Scientist: The target is a CDGSH-type iron-binding zinc finger protein from birds (Neognathae), possibly just one domain of it.

Target sequence: MRMLSPAALVTLVRAAAGGGVRRCRAPPAGPRIPAVRRSSGAPQPVVAAKEPFPVELKAGKTYAWCSCGHSKRQPFCDGAHKKAAPGLSPLRFTPAEDALVWLCGCKRTRTPPYCDGTHKEEAVQGAPLPPRP

The starting antibody Fv: VH: DVQLQESGPSLVKPSQTLSLTCSVTGDSRTSGKLSWIRKFPGNRLEYMGYVLSDGYANYNPSLKSRISITRDTSKNQYYLDLNSVTTEDTATYYCANSLFVYWGQGTLVTVSA VL: DIVLTQSPATLSVTPGNSVSLSCRASQSVRSYLHWYQQKSHESPRLLIKAASERLSGIPSRFSGSGSGTDFTLSINSVETEDFGMYFCQQYAYLPLTFGGGTKLEIK

Structure prediction before any mutation:
Amino acid sequence: MRMLSPAALVTLVRAAAGGGVRRCRAPPAGPRIPAVRRSSGAPQPVVAAKEPFPVELKAGKTYAWCSCGHSKRQPFCDGAHKKAAPGLSPLRFTPAEDALVWLCGCKRTRTPPYCDGTHKEEAVQGAPLPPRP
Amino acid sequence: DVQLQESGPSLVKPSQTLSLTCSVTGDSRTSGKLSWIRKFPGNRLEYMGYVLSDGYANYNPSLKSRISITRDTSKNQYYLDLNSVTTEDTATYYCANSLFVYWGQGTLVTVSA
Amino acid sequence: DIVLTQSPATLSVTPGNSVSLSCRASQSVRSYLHWYQQKSHESPRLLIKAASERLSGIPSRFSGSGSGTDFTLSINSVETEDFGMYFCQQYAYLPLTFGGGTKLEIK
Repeated sequence: MRMLSPAALVTLVRAAAGGGVRRCRAPPAGPRIPAVRRSSGAPQPVVAAKEPFPVELKAGKTYAWCSCGHSKRQPFCDGAHKKAAPGLSPLRFTPAEDALVWLCGCKRTRTPPYCDGTHKEEAVQGAPLPPRP
Repeated sequence: DVQLQESGPSLVKPSQTLSLTCSVTGDSRTSGKLSWIRKFPGNRLEYMGYVLSDGYANYNPSLKSRISITRDTSKNQYYLDLNSVTTEDTATYYCANSLFVYWGQGTLVTVSA
Repeated sequence: DIVLTQSPATLSVTPGNSVSLSCRASQSVRSYLHWYQQKSHESPRLLIKAASERLSGIPSRFSGSGSGTDFTLSINSVETEDFGMYFCQQYAYLPLTFGGGTKLEIK
């Protein structure tokens, strides 16, 4: 969001990239049309998997979803972002309830950490996967 | 233990909105996510979608924008709205917890002129 | 969408005999497959999760096996309360999908 002059006061609405997939809303706290901060050193996340990961979450447990795609323990962080993707960090969350969910593997979801169907886009399906160890 | 119960009208006219409620009682730690499933005549089951306690929802693309699944956090109730119904929406509707261990007893909804 | 094909559609068995029910997926679902029983006028009952993990309270005569695309529910020594519908369900891919069911009936 850029607020450099009164004449540019109009709220910039960033349309989500990836048209044509269904979107699930992020948590409903507060109204905000999407906006993203960028740092000049932050690389784009790599696609770690072309399908979501089904996960049984436990209430009260804190999880660290890998946002960069480099973790060897997908869909969760193993610290790889510190070297491979400085400027990206895991998304930490603590579910209030036990739940079976589908966590994003393509790292392009607009509702992190949950799958929104973005993995079905050709750009994701055609992307190379990281080398396996 | 968790108990789920569906409620709502048993008869809905074509083109109207089908609205159902799932009421949840018992230990909420085992029933945070709620799913809706329906069973058509002829024993075909269809997964409709789910909602999490934070309001995140995911829907079967076959229902597109006709479906809405929501939650009232103060009442521990979950809602299914299905717009523009046709006779092909006649089914028994179930709610189930995220692990599919606890199911409501189901409610038959007939769509008929 | 992942298609789950269950066979046979109907299986007639004398109580005491053993049976196997088949579920085949249109592509690999790994081990992300559930088995349900549904008797007349009842809700589905989860029997086996993750292809082979029997839930607490489910009789040991029920067992699940398989991975990838081919899955089997086995019932050793069928009892009269076992008659009804059996469904498989995959949860590897959204949307979740169910098989068409196998009706287990008395011979």

What is the site like?

Colleague: It spans strands around target P54 and W102, loops including E97 and Y114, and a helix bearing H119 and K120. Numbering is sequential along each chain, antibody included. All structures and binding changes here are computed, and none is confirmed by measurement. The starting Fv, our first working design, has no reliable placement on the target.

Scientist: What happens with S to N at heavy position 53, plus L to Y at light position 94?

Colleague: That mutant is predicted to bind more weakly. Both CDR side chains grow, but neither design docks convincingly, so contacts offer no explanation.

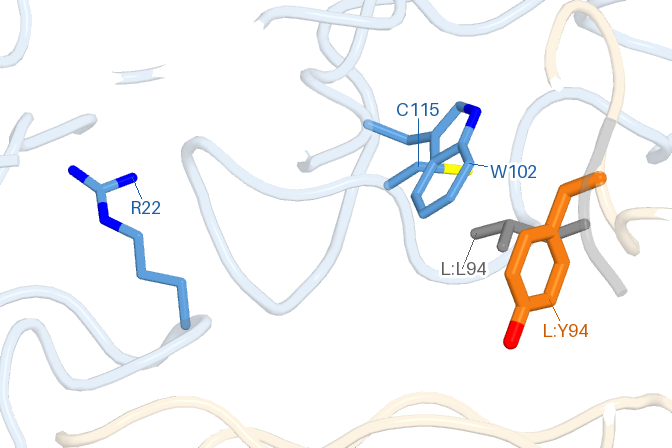
L to Y at light position 94 with target R22, W102 and C115; old side chains are gray, new ones orange and target residues blue. Dashes in these pictures mark polar contacts in a single prediction; some don't hold up in repeat predictions, and the text doesn't count them.

Scientist: And Y to V at heavy position 59, with L to D at light position 96?

Colleague: Predicted affinity is lower. CDR-H2 loses a ring and CDR-L3 gains a charge, but with the placement still uncertain, neither can be blamed.

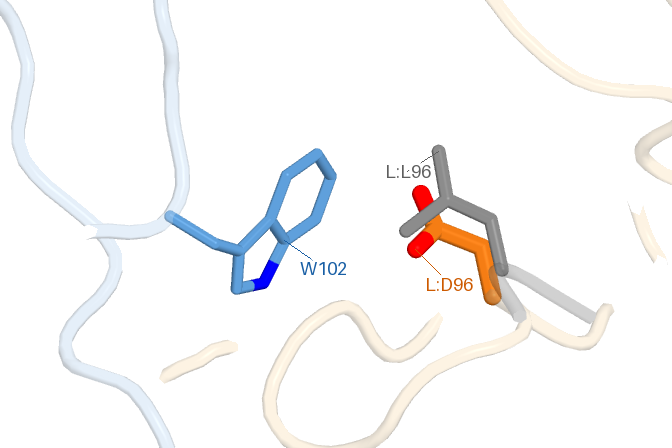
L to D at light position 96, with target W102.

Scientist: How about L to Y at light position 96 alone?

Colleague: Predicted binding is reduced. The larger, more polar side chain may fit poorly, though there is no dependable pose to check.

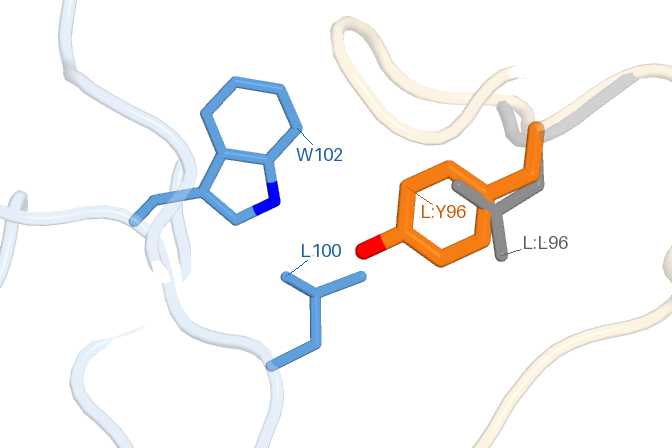
L to Y at light position 96 with target L100 and W102, the old binder overlaid on the new pose.

Scientist: What about K to R at heavy position 33, with L to F at light position 94?

Colleague: The model finds it less likely to bind. Both replacements add bulk, and the docking remains too uncertain to interpret.

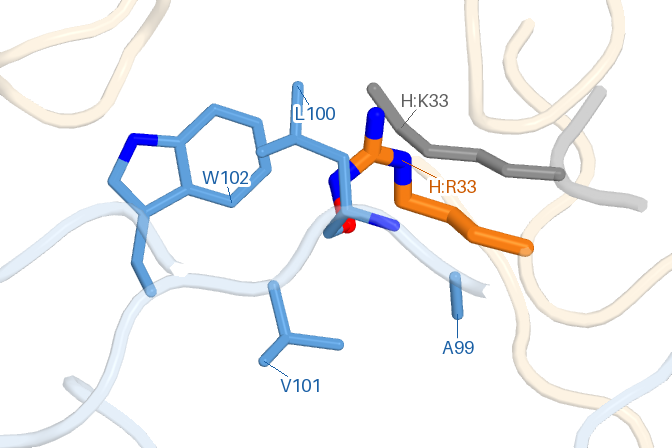
K to R at heavy position 33, with target A99 through W102.

Scientist: And Y to L at light position 32?

Colleague: Predicted binding is essentially unchanged. A pose does emerge, with this CDR-L1 leucine against target P54, a natural nonpolar pairing. Still, the starting Fv remains the working design.

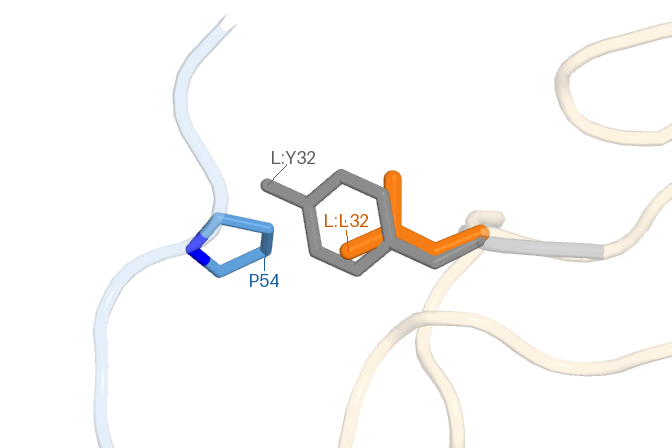
Y to L at light position 32 with target P54, the old binder overlaid on the new pose.

Scientist: What of T to R at heavy position 30, with D to N at heavy position 54?

Colleague: The modelled interaction gets stronger, and this becomes the working design. It now has a credible pose: heavy R30 in CDR-H1 forms a salt bridge with target D98, while heavy N54 in CDR-H2 grazes target Y114. Both replacements make the binder more positive, which may suit this acidic stretch, but their contributions can't be separated.

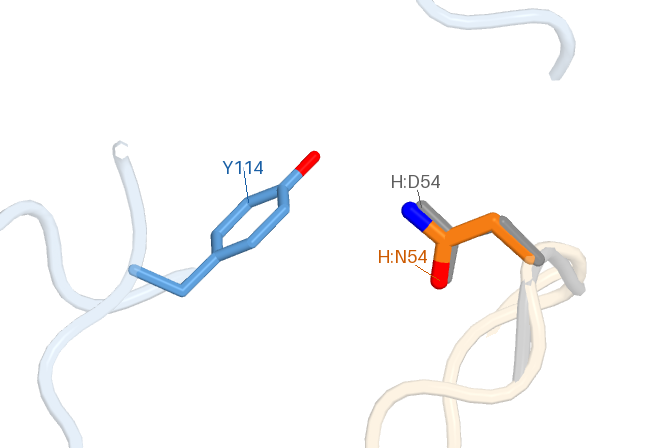
D to N at heavy position 54 with target Y114, the old binder overlaid on the new pose.

Scientist: Suppose we then take R to S at heavy position 30?

Colleague: Predicted affinity stays about level. The pose shifts, and serine only brushes target D98, so the salt bridge appears dispensable. The working design keeps arginine.

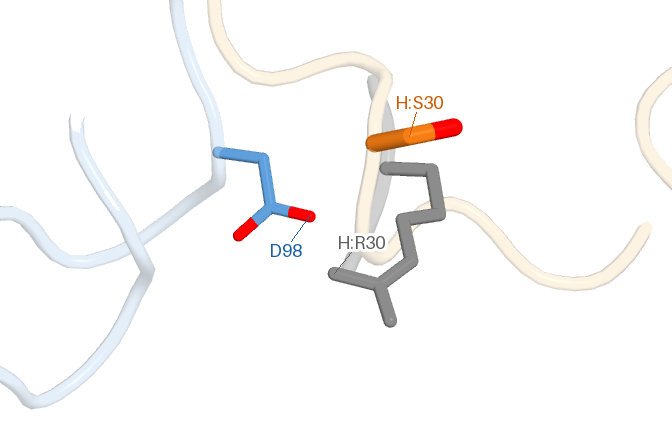
R to S at heavy position 30 with target D98, the old binder overlaid on the new pose.

Scientist: And K to Y at heavy position 33, with S to F at heavy position 98?

Colleague: This mutant is predicted to bind more weakly. Heavy K33 lay against target A99 and L100, hydrogen bonding to the L100 backbone. Heavy S98 in CDR-H3 touched A99 and bonded to the target D98 backbone. With two rings there, the reliable pose disappears, perhaps through crowding.

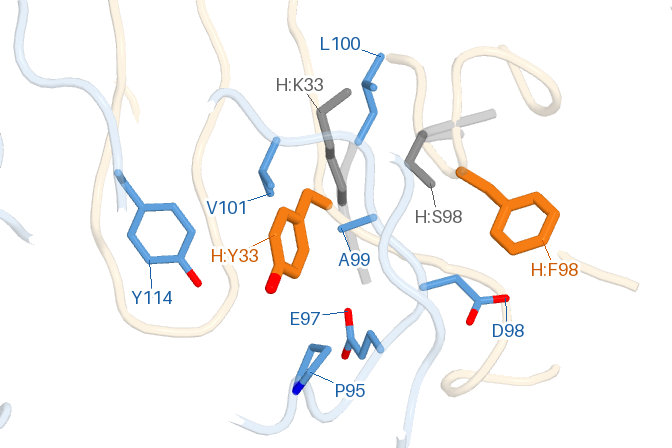
K to Y at heavy position 33 and S to F at heavy position 98, with target residues including E97 through V101.

Scientist: What about K to S at heavy position 33?

Colleague: Predicted binding is improved, and the working design takes the serine. It trades lysine's contacts with target A99 and L100 for packing and a hydrogen bond with E97. As the pose shifts, heavy R29 meets target A59 and bonds backbone to backbone with D98, and heavy L99 reaches target L100. A short side chain probably lets the loop settle more comfortably.

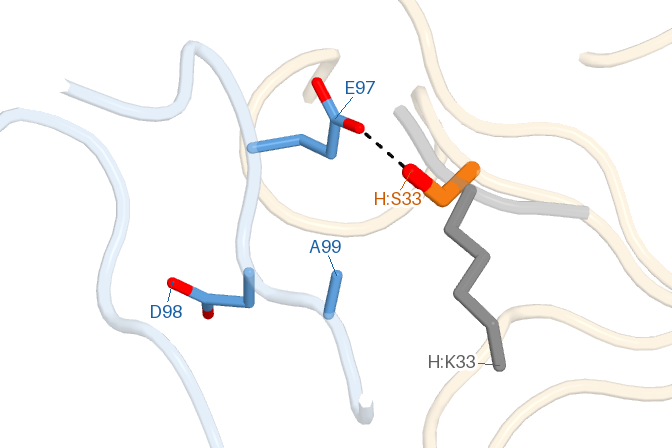
K to S at heavy position 33 with target E97, D98 and A99, the old binder overlaid on the new pose.

Scientist: How does Y to N at heavy position 56 fare, with K to N at light position 49?

Colleague: Predicted affinity is far lower. Heavy Y56 rested on target T111 and Y114 and hydrogen bonded to the C115 backbone; asparagine merely skims the first two. Light position 49, in the framework, loses its salt bridge to target E56. The pose moves too, and heavy G32 takes over from heavy S53 in bonding to target E97. The lost ring, the lost charge or both could be responsible.

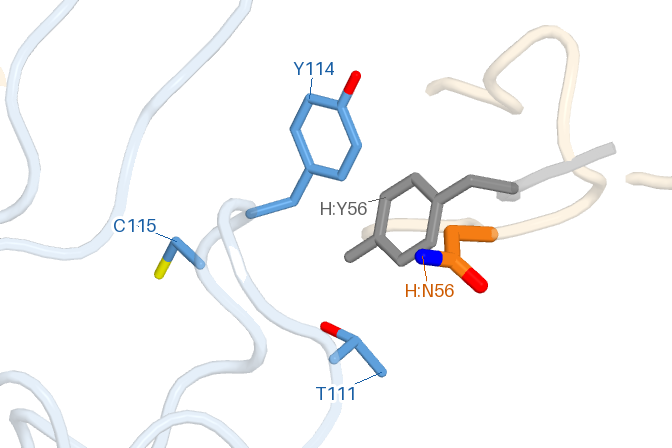
Y to N at heavy position 56, with target T111, Y114 and C115.

Scientist: And Y to F at heavy position 56, with Y to D at light position 93?

Colleague: It is predicted to bind more tightly, so both are carried forward. Phenylalanine keeps the packing on target T111 and Y114 without the C115 bond, suggesting the hydroxyl is expendable. Light position 93 in CDR-L3 leaves target E51 for P52 and H119, whose imidazole hydrogen bonds to the aspartate. In the shifted pose, light D1 pairs with target K120 and the heavy G32 backbone bonds to E97, though some packing on target A59 and L100 goes. Neither replacement can take sole credit.

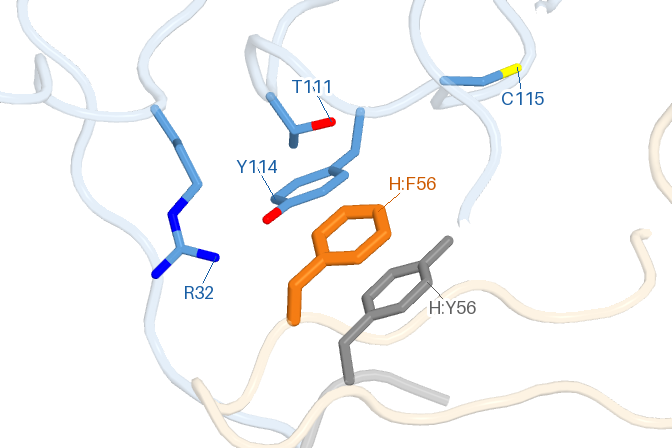
Y to F at heavy position 56, with target R32, T111, Y114 and C115.

Scientist: What about L to M at heavy position 52, with L to F at light position 96?

Colleague: The modelled interaction gets much weaker. Both positions keep their partners: target V101 and Y114 for the heavy one, W102 for the light. But the pose shifts, breaking the light D1 bridge to target K120 and parting light L94 from W102, despite gains at light R30 and Y91. The new shapes may fit this hydrophobic patch less well.

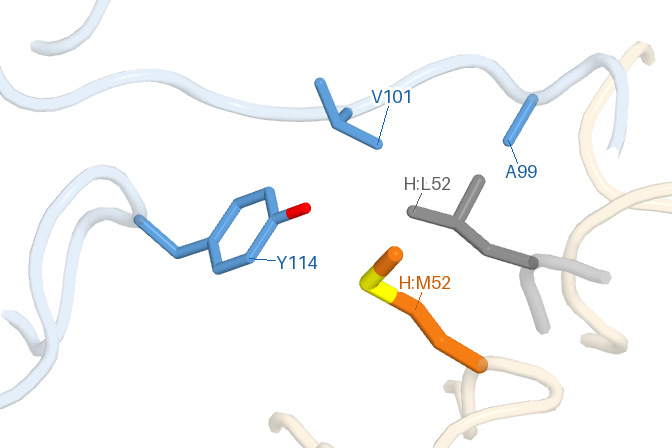
L to M at heavy position 52, with target A99, V101 and Y114.

Scientist: And L to R at heavy position 99?

Colleague: Predicted binding hardly changes. Leucine sat against target E56, whereas arginine only glances off E56 and D98 through L100, forming no salt bridge despite the nearby acids. Light Y91 picks up target L100, and the working design stays.

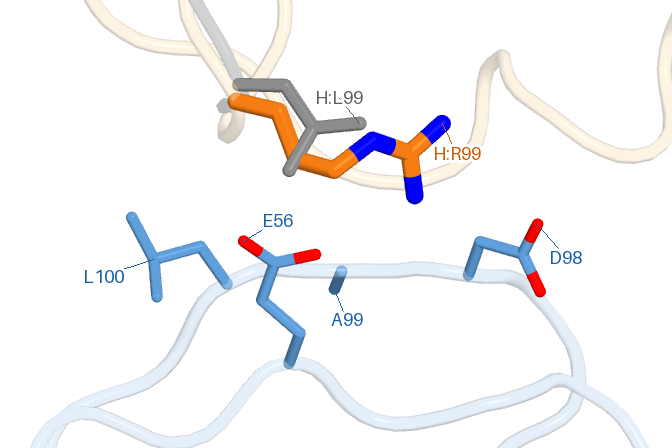
L to R at heavy position 99, with target E56, D98, A99 and L100.

Scientist: What comes of R to K at light position 30, with L to P at light position 96?

Colleague: Predicted affinity is much the same, so neither is kept. Lysine forms a salt bridge with target E51, which arginine only skirted, and proline still meets W102. The shifted pose adds a bond from heavy N58 to the target C115 backbone but drops the one from heavy G32 to E97. Gains and losses may cancel.

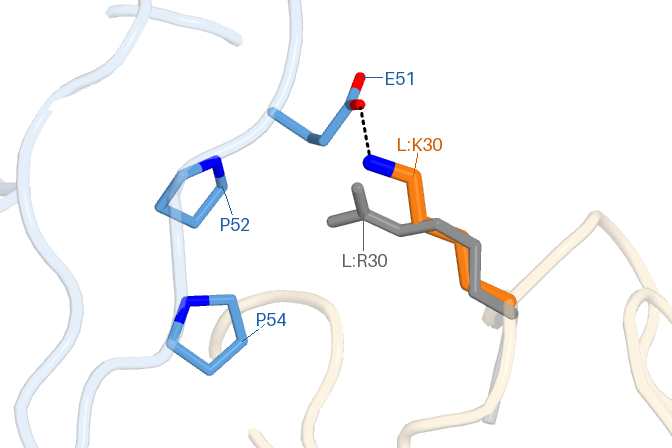
R to K at light position 30, with target E51, P52 and P54.

Scientist: And Y to F at heavy position 50, with Y to G at light position 91?

Colleague: The model rates it about as likely to bind, and the working design stands. The heavy ring still lies on target W102. Glycine gives up tyrosine's contact with target P54 but retains the backbone hydrogen bond to W102. New bonds from heavy N54 and light R30 may offset that loss and the broken salt bridge at light D1.

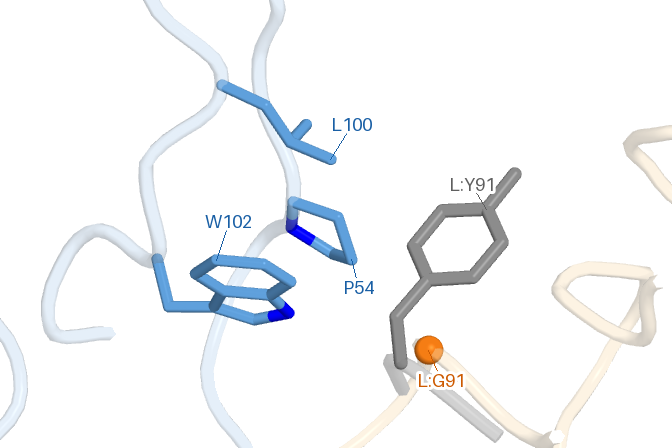
Y to G at light position 91, with target P54, L100 and W102.

Scientist: How about S to A at heavy position 53, with Y to V at light position 91?

Colleague: Predicted binding is about unchanged, so neither is adopted. Alanine sits against target E97 as serine did. Valine loses target P54 but keeps the backbone bond to W102, while the pose shifts and light R30 bonds to the target P52 backbone. Light position 91 seems to work mainly through its backbone.

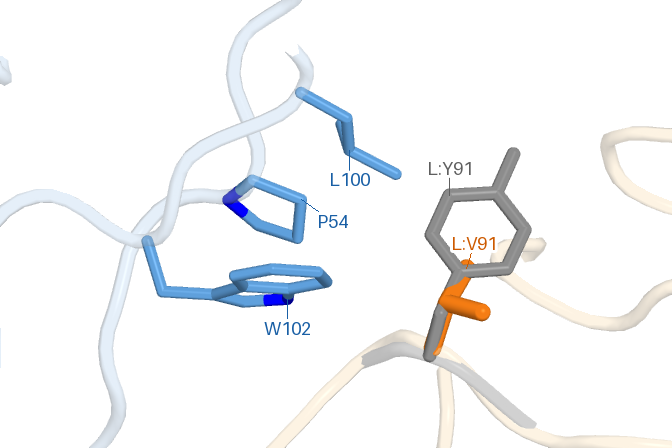
Y to V at light position 91, with target P54, L100 and W102.

Scientist: Which design is best overall?

Colleague: The one with heavy R30, S33, N54 and F56 and light D93. It is predicted to bind far more tightly than the start, with moderate confidence in the interface.

Its sequence: VH: DVQLQESGPSLVKPSQTLSLTCSVTGDSRRSGSLSWIRKFPGNRLEYMGYVLSNGFANYNPSLKSRISITRDTSKNQYYLDLNSVTTEDTATYYCANSLFVYWGQGTLVTVSA VL: DIVLTQSPATLSVTPGNSVSLSCRASQSVRSYLHWYQQKSHESPRLLIKAASERLSGIPSRFSGSGSGTDFTLSINSVETEDFGMYFCQQYADLPLTFGGGTKLEIK

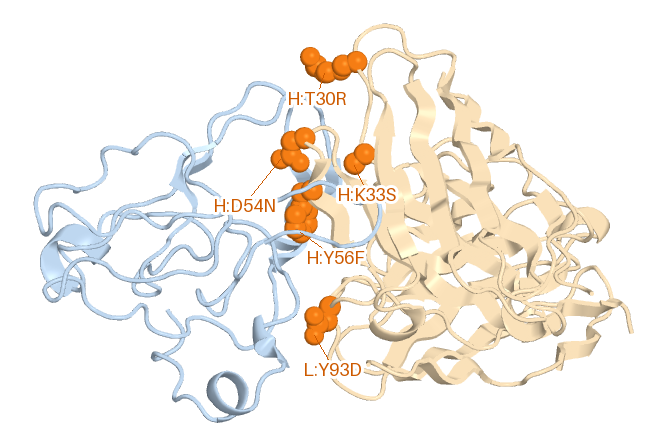
The whole final complex, with the target pale blue, the binder pale orange and side chains that differ from the start as orange spheres.

Scientist: So what does this target want from a binder?

Colleague: The predictions favor nonpolar cover for its hydrophobic center: heavy Y50 and light L94 and L96 around target W102, heavy L52 on V101 and Y114, and a ring at heavy position 56 over T111 and Y114. Around that they favor a small residue at heavy position 33 and complementary polar partners: light K49 for target E56, light D93 for H119 and light D1 for K120. Heavy positions 30 and 99 and light position 91 look tolerant, and an extra salt bridge need not help.

They disfavor rings at light position 96, bulk at heavy position 33, and losing the heavy 56 ring together with the light 49 charge. Most of that evidence comes from paired replacements, so individual preferences remain tentative.